Biochemist: The target is a putative effector protein from Ceratobasidium theobromae: MQLINFLAFVGTSFLALGGVQAAENFRATCKDIKLKSNTVLQASCQKADGKYSSSSLDLNKCIVNNNWKLQCQANGNFGNSCRNCSYQDFGALYCYCDPGSNFASINLDTCIGNNNGQLFCFL

The starting minibinder is: QSQQQEQQMAALNAQMEQVLKRIDEVRENADGSLSEQQRKEEYKRLVKQFQELRAQYEAVKAQ

Computed backbone of the complex, before any changes:
């Protein structure tokens, strides 16, 4: 007796690769994330003992503006040429940057980590 | 009500994230198929789309 009506709509080898990437590290352990003074990231970040501590990080230490491409770079000083910056809850920093006040953005998970409750540049 | 609000915000965030990814691809001319003029126009369209999605996100958040 053979069952021939197996619907292999199981399907599959779709790309269930899914992929939440490791680049979301600080957002996994920090909360109440906000941007102040155009360039200062603030958050409440979890320490190794599980308690939360307030931390601030001047993103000028972590980010460069390279012709409207924001990139991770030590002491990149993006704030010298970017303004009207905001943070969006999926981890994006976006600004309007010189030349010409053009839109620029970066996912901060690629540049920012949490070390025992302290935000730092993950470069 | 609050659960619906959070679901709407998550959907808008996903759309915004995709638009930001597309902006980067257009600016870098990642597929090579667009002229300089086409990239400029598409970039402007995508930036406008991002800001419209952001306004929708803020409106839902304020409910």
């Amino acid at each position: 007796m053979q069952l021939i009506n197996f619907l292999a709509f199981v399907g599959t080898s779709f790309l269930a690769l899914g992929g939440v990437q490791a680049a979301e590290n600080f957002r996994a352990t920090c909360k109440d994330i906000k941007l102040k003074s155009n360039t200062v990231l603030q958050a409440s970040c979890q320490k190794a003992d599980g308690k939360y501590s307030s931390s601030s990080l001047d993103l000028n230490k972590c980010i460069v503006n390279n012709n409207w491409k924001l990139q991770c770079q030590a002491n990149g000083n993006f704030g010298n040429s970017c303004r009207n910056c905001s943070y969006q809850d999926f981890g994006a920093l976006y600004c309007y940057c010189d030349p010409g006040s053009n839109f620029a953005s970066i996912n901060l998970d690629t540049c920012i980590g949490n070390n025992n409750g302290q935000l730092f540049c993950f470069l | 009500q609050s659960q619906q609000q959070e679901q709407q915000m998550a959907a808008l965030n996903a759309q915004m994230e995709q638009v930001l990814k597309r902006i980067d691809e257009v600016r870098e001319n990642a597929d090579g198929s667009l002229s300089e003029q086409q990239r400029k126009e598409e970039y402007k369209r995508l930036v406008k789309q991002f800001q419209e999605l952001r306004a929708q996100y803020e409106a839902v958040k304020a409910q």

All structures and binding effects here are computed, not measured.

Does predicted binding rise after the binder replacements R39K, Q51E and R54Q?

Structural biologist: Yes, it rises, and this variant becomes the parent for further changes. All three lie in helix 2. Position 39 makes no lasting target contact either way, E51 keeps the hydrogen bond to target Y96, and Q54 gives up arginine's hydrogen bond and packing with target Y94. These contacts don't explain the gain.

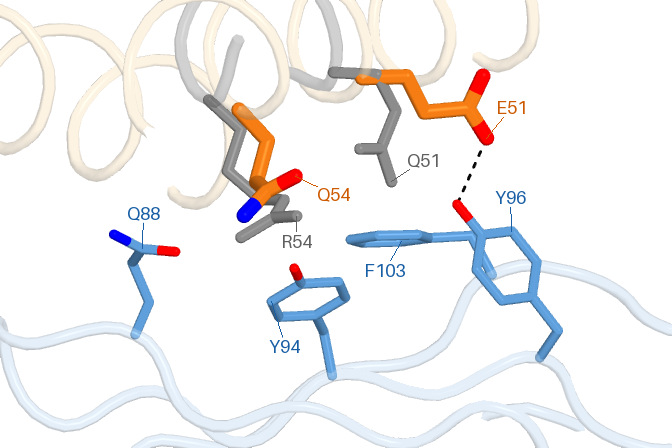
R54Q and Q51E, with old side chains gray, new ones orange, and target Q88, Y94, Y96 and F103 blue. The close-ups each come from a single predicted structure, whose polar contacts are dashed; the discussion ignores those that don't recur across predictions.

Biochemist: Is the L20P, R27Q, Y43W variant predicted to bind worse than the parent?

Structural biologist: Yes, far worse, and it cannot be placed reliably on the target. In the parent, L20 rests against target F90, F103 and S105, while R27 and Y43 hydrogen-bond to the target backbone at W68 and F103. Proline probably distorts helix 1, though the other replacements may share the blame.

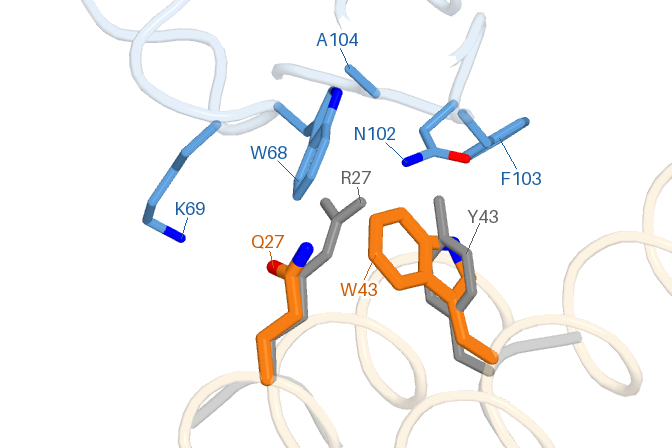
Y43W and R27Q beside target W68, K69, N102 and F103.

Biochemist: Suppose E28Q, Y43W and Q54L are introduced. Is binding predicted to drop?

Structural biologist: Yes, it is predicted to drop. L54 gains packing against target Y94, and W43 against target N102 and F103. But position 43 loses its hydrogen bond to the target backbone, and neutral Q28 loses the salt bridge to target K69. The added packing seems not to repay those polar losses.

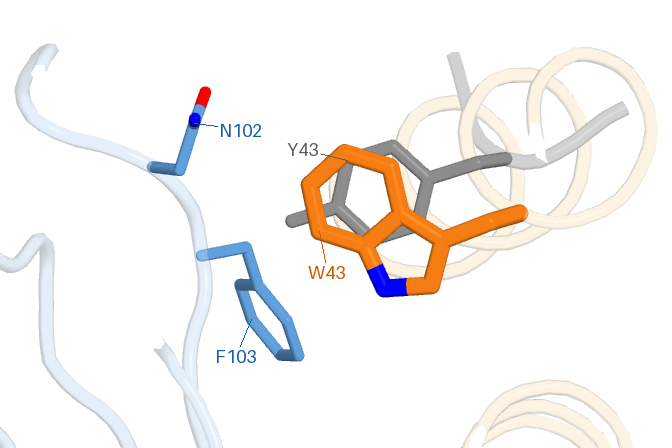
Y43W with target N102 and F103.

Biochemist: Do E17S, L20M and Y43K together weaken or strengthen modelled binding?

Structural biologist: They strengthen it, and all three carry forward. On helix 1, S17 still touches target F90, while M20 exchanges target F103 for A92. On helix 2, K43 keeps the hydrogen bond to the backbone of target F103 and also lies against that residue, which plausibly suits lysine's long hydrocarbon stem and amine tip. Binder R27 now sits against target K69 despite their like charges. No one replacement can be credited from this variant.

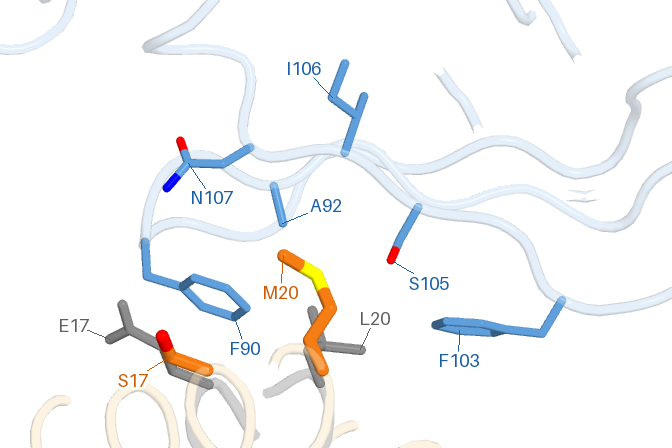
L20M and E17S near target F90, A92, F103 and S105.

Biochemist: Is predicted binding better after R27E, F50S and E51N, or not?

Structural biologist: It's far worse, with no dependable bound arrangement. The parent's F50 nestles against target Y94 and F103, its E51 bonds to target Y96, and its R27 meets target K69. Small, polar serine cannot fill a ring's place among aromatics, which may outweigh any relief of charge repulsion at position 27.

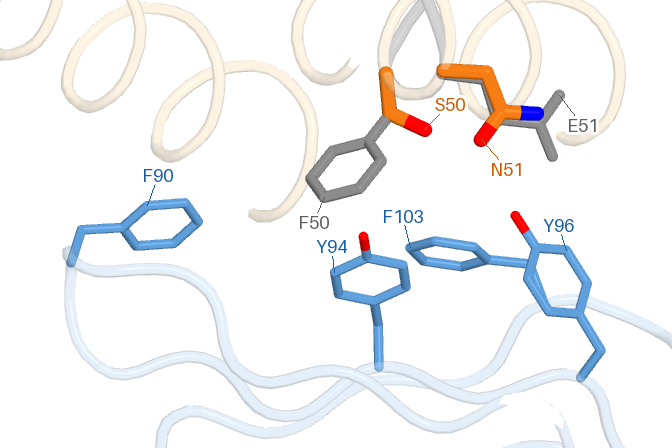
F50S and E51N laid onto the parent's pose, with target F90, Y94, Y96 and F103.

Biochemist: How do I23D, E28N and K43Q affect the computed favourability of binding?

Structural biologist: It goes down sharply, and the binder shifts. I23 and K43 both contact target F103 in the parent, whereas D23 and Q43 find no stable partner. N28 makes a hydrogen bond to target K69 in place of the salt bridge. A carboxylate is probably a poor neighbour for the ring that isoleucine covers.

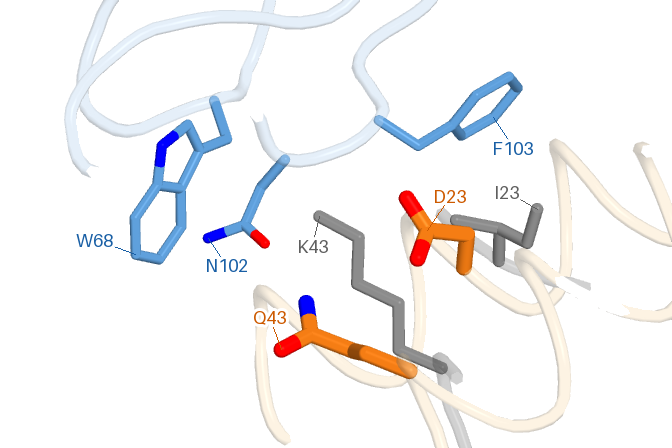
K43Q and I23D with target W68, N102 and F103.

Biochemist: Does predicted binding rise after M16L, S17M and E28Q?

Structural biologist: No, it falls. On helix 1, L16 and M17 both retain target F90, but L16 loses target Q88 and Q28 only grazes target K69. Binder K43 also loses its packing with target F103. Elsewhere, binder Q54 gains a hydrogen bond to target Q88 and binder K61 a salt bridge to target D89, apparently too little to compensate.

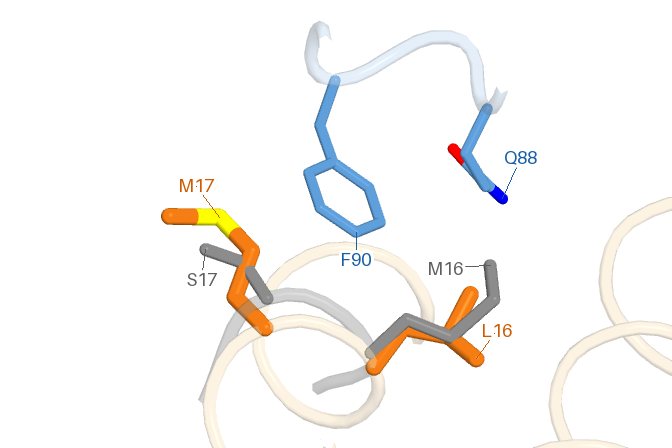
M16L and S17M beside target Q88 and F90.

Biochemist: Is the N13F, S17I, E28Q variant expected to bind worse than the parent?

Structural biologist: Yes, much worse, and its position on the target is uncertain. The parent's N13 and S17 both touch target F90, so larger side chains might crowd that ring. Phenylalanine also cannot supply N13's hydrogen bond to target Q88, nor glutamine E28's salt bridge to target K69.

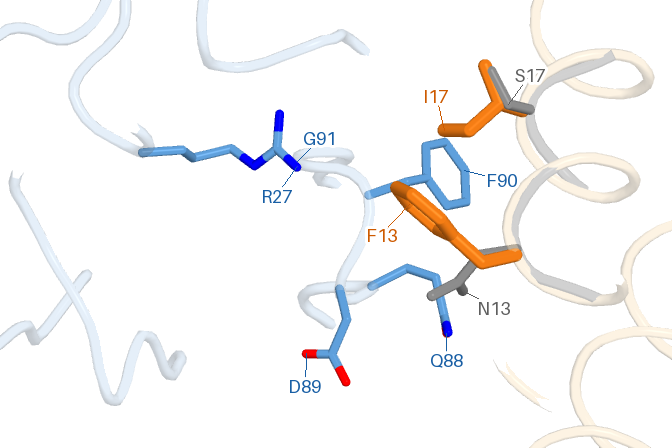
N13F and S17I laid onto the parent's pose, with target Q88, D89, F90 and G91.

Biochemist: Assume R27A, K43F and Y57Q are introduced. Is binding predicted to drop?

Structural biologist: Yes, steeply, and no convincing complex emerges. In the parent, R27 leans on target K69, K43 bonds to the backbone of target F103, and Y57 touches target Q88 while bonding to D89. Alanine lacks the reach, phenylalanine the hydrogen-bond donor and glutamine the ring, so several anchors may fail together.

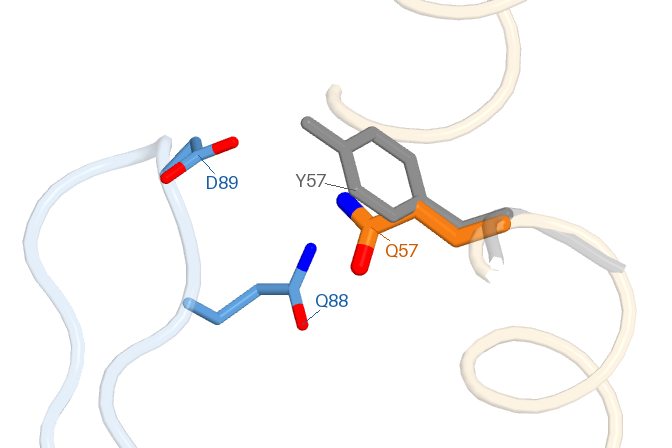
Y57Q laid onto the parent's pose, with target Q88 and D89.

Biochemist: Do E28D, F50L and Q54L weaken or strengthen predicted binding?

Structural biologist: They weaken it greatly, leaving the new contacts uncertain. Aspartate keeps E28's charge but may be too short to reach target K69, and leucine may fit against target Y94 and F103 less well than F50's flat ring. The parent's Q54 only brushes the target, so it has less to lose.

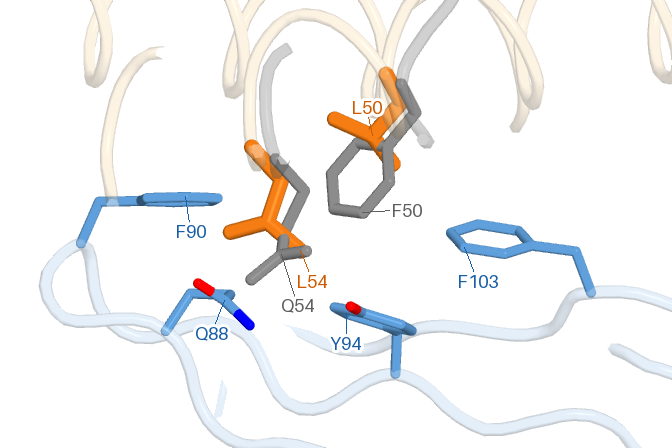
F50L and Q54L with target Q88, F90, Y94 and F103.

Biochemist: Is modelled binding better after D24E alone, or not?

Structural biologist: No, it's far worse. On helix 1, D24 just skims target S105. E24 instead hydrogen-bonds to target Q88 and Y94, in another part of the site, and binder R27's charge no longer sits close to target K69. That suggests one extra methylene repositions the binder, so new hydrogen bonds need not mean a better fit.

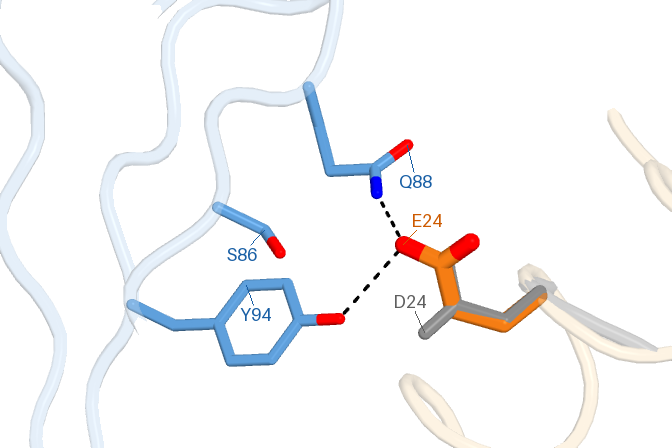
D24E, with the parent laid onto the new pose, beside target S86, Q88 and Y94.

Biochemist: What happens to the computed favourability of binding with N13D, F50L and E51I?

Structural biologist: It goes far down, and the variant has no trustworthy placement. Isoleucine cannot make E51's hydrogen bond to target Y96, aspartate puts a charge where N13 meets target Q88 and F90, and leucine removes F50's ring. Every variant lacking that ring fares badly, though always with other replacements present.

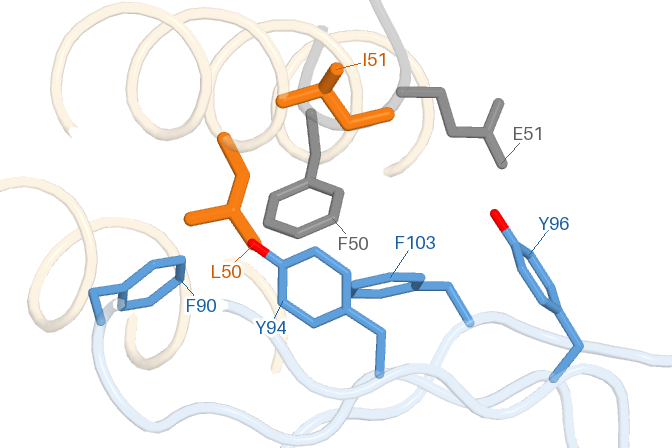
F50L and E51I near target F90, Y94, Y96 and F103.

Biochemist: Does predicted binding rise after M20L?

Structural biologist: Yes, it rises, giving a new parent. Restoring leucine on helix 1 keeps target F90 and S105 and trades A92 back for F103. Its branched side chain seems better shaped to span the two target rings. The earlier gain therefore probably comes from E17S, Y43K or both, in spite of L20M.

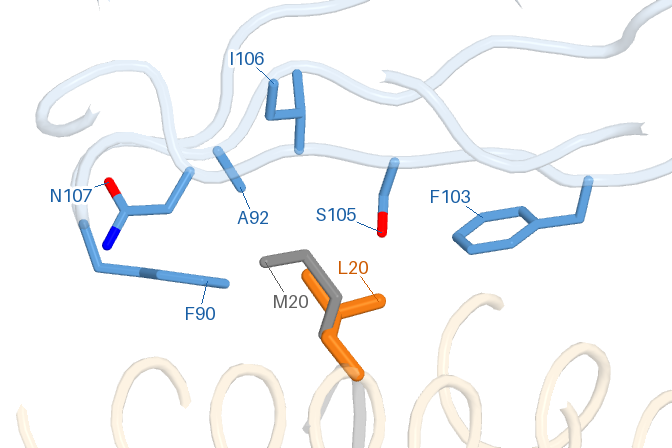
M20L with target F90, A92, F103 and S105.

Biochemist: Is the Y57F variant predicted to bind worse than this parent?

Structural biologist: Yes, it is worse. Late in helix 2, Y57 lies against target Q88 and hydrogen-bonds to target D89, whereas F57 hardly reaches either. Only the hydroxyl is removed, so its bond to the carboxylate probably also holds the ring in place.

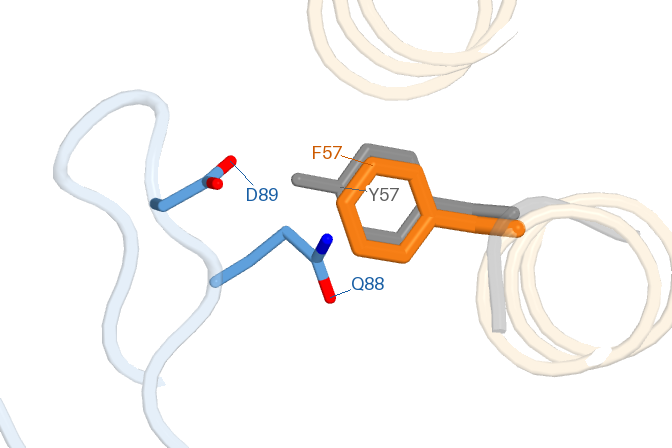
Y57F beside target Q88 and D89.

Biochemist: Suppose S17E, E51Q and Q54R restore three starting residues. Is binding predicted to drop?

Structural biologist: Yes, a drop is predicted. E17 still touches target F90, Q51 still bonds to target Y96, and R54 regains its hydrogen bond and packing with target Y94. The contacts don't account for the loss, but it agrees with the gains from the variants that replace these residues.

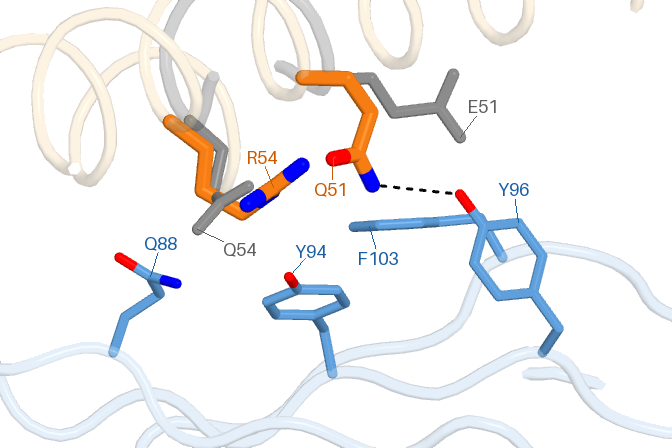
Q54R and E51Q with target Q88, Y94, Y96 and F103.

Biochemist: Do E51G, Q54T and K61H weaken or strengthen modelled binding?

Structural biologist: They weaken it greatly. G51 loses the hydrogen bond to target Y96, while position 54 stays marginal to target Q88 and Y94, and position 61 has no consistent contact either way. The lost bond and glycine's tendency to loosen a helix are likely causes, though neither is isolated.

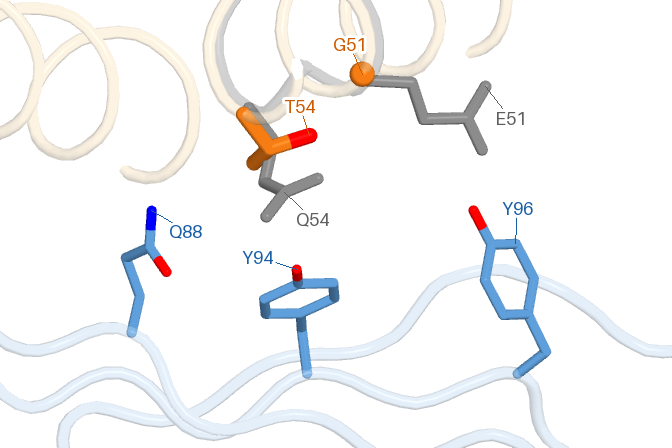
Q54T and E51G near target Q88, Y94 and Y96.

Biochemist: Which design comes out best overall?

Structural biologist: The parent produced by M20L, which differs from the start by E17S, R39K, Y43K, Q51E and R54Q. It is predicted to bind far better than the starting design, with a confidently modelled interface.

Its sequence is: QSQQQEQQMAALNAQMSQVLKRIDEVRENADGSLSEQQKKEEKKRLVKQFEELQAQYEAVKAQ

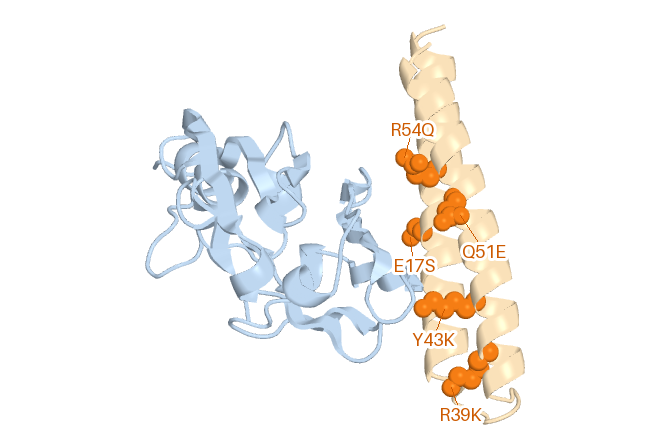
The final complex, with the target pale blue, the binder pale orange and side chains that differ from the start as orange spheres.

Biochemist: So what does this target want from a binder?

Structural biologist: The predictions favor hydrophobic cover for the target's F90, Y94 and F103, supplied by binder M16, L20, I23, V47 and F50. Leucine beats methionine at 20 in a direct comparison, and an aromatic ring appears preferred at 50.

Around that core, they favor well-placed polar partners: binder N13 for target Q88, E28 for target K69, K43 for target N102 and the F103 backbone, E51 for target Y96, and Y57's hydroxyl for target D89. Of these, only the hydroxyl is tested alone. Binder S17 and Q54 belong to the favored combination without a clear structural reason.

The predictions argue against lengthening binder D24 to glutamate or swapping Y57 for phenylalanine. Less certainly, because the replacements come in groups, they disfavor proline or glycine within the helices, charged or small polar side chains at 23 and 50, and neutralizing or shortening E28.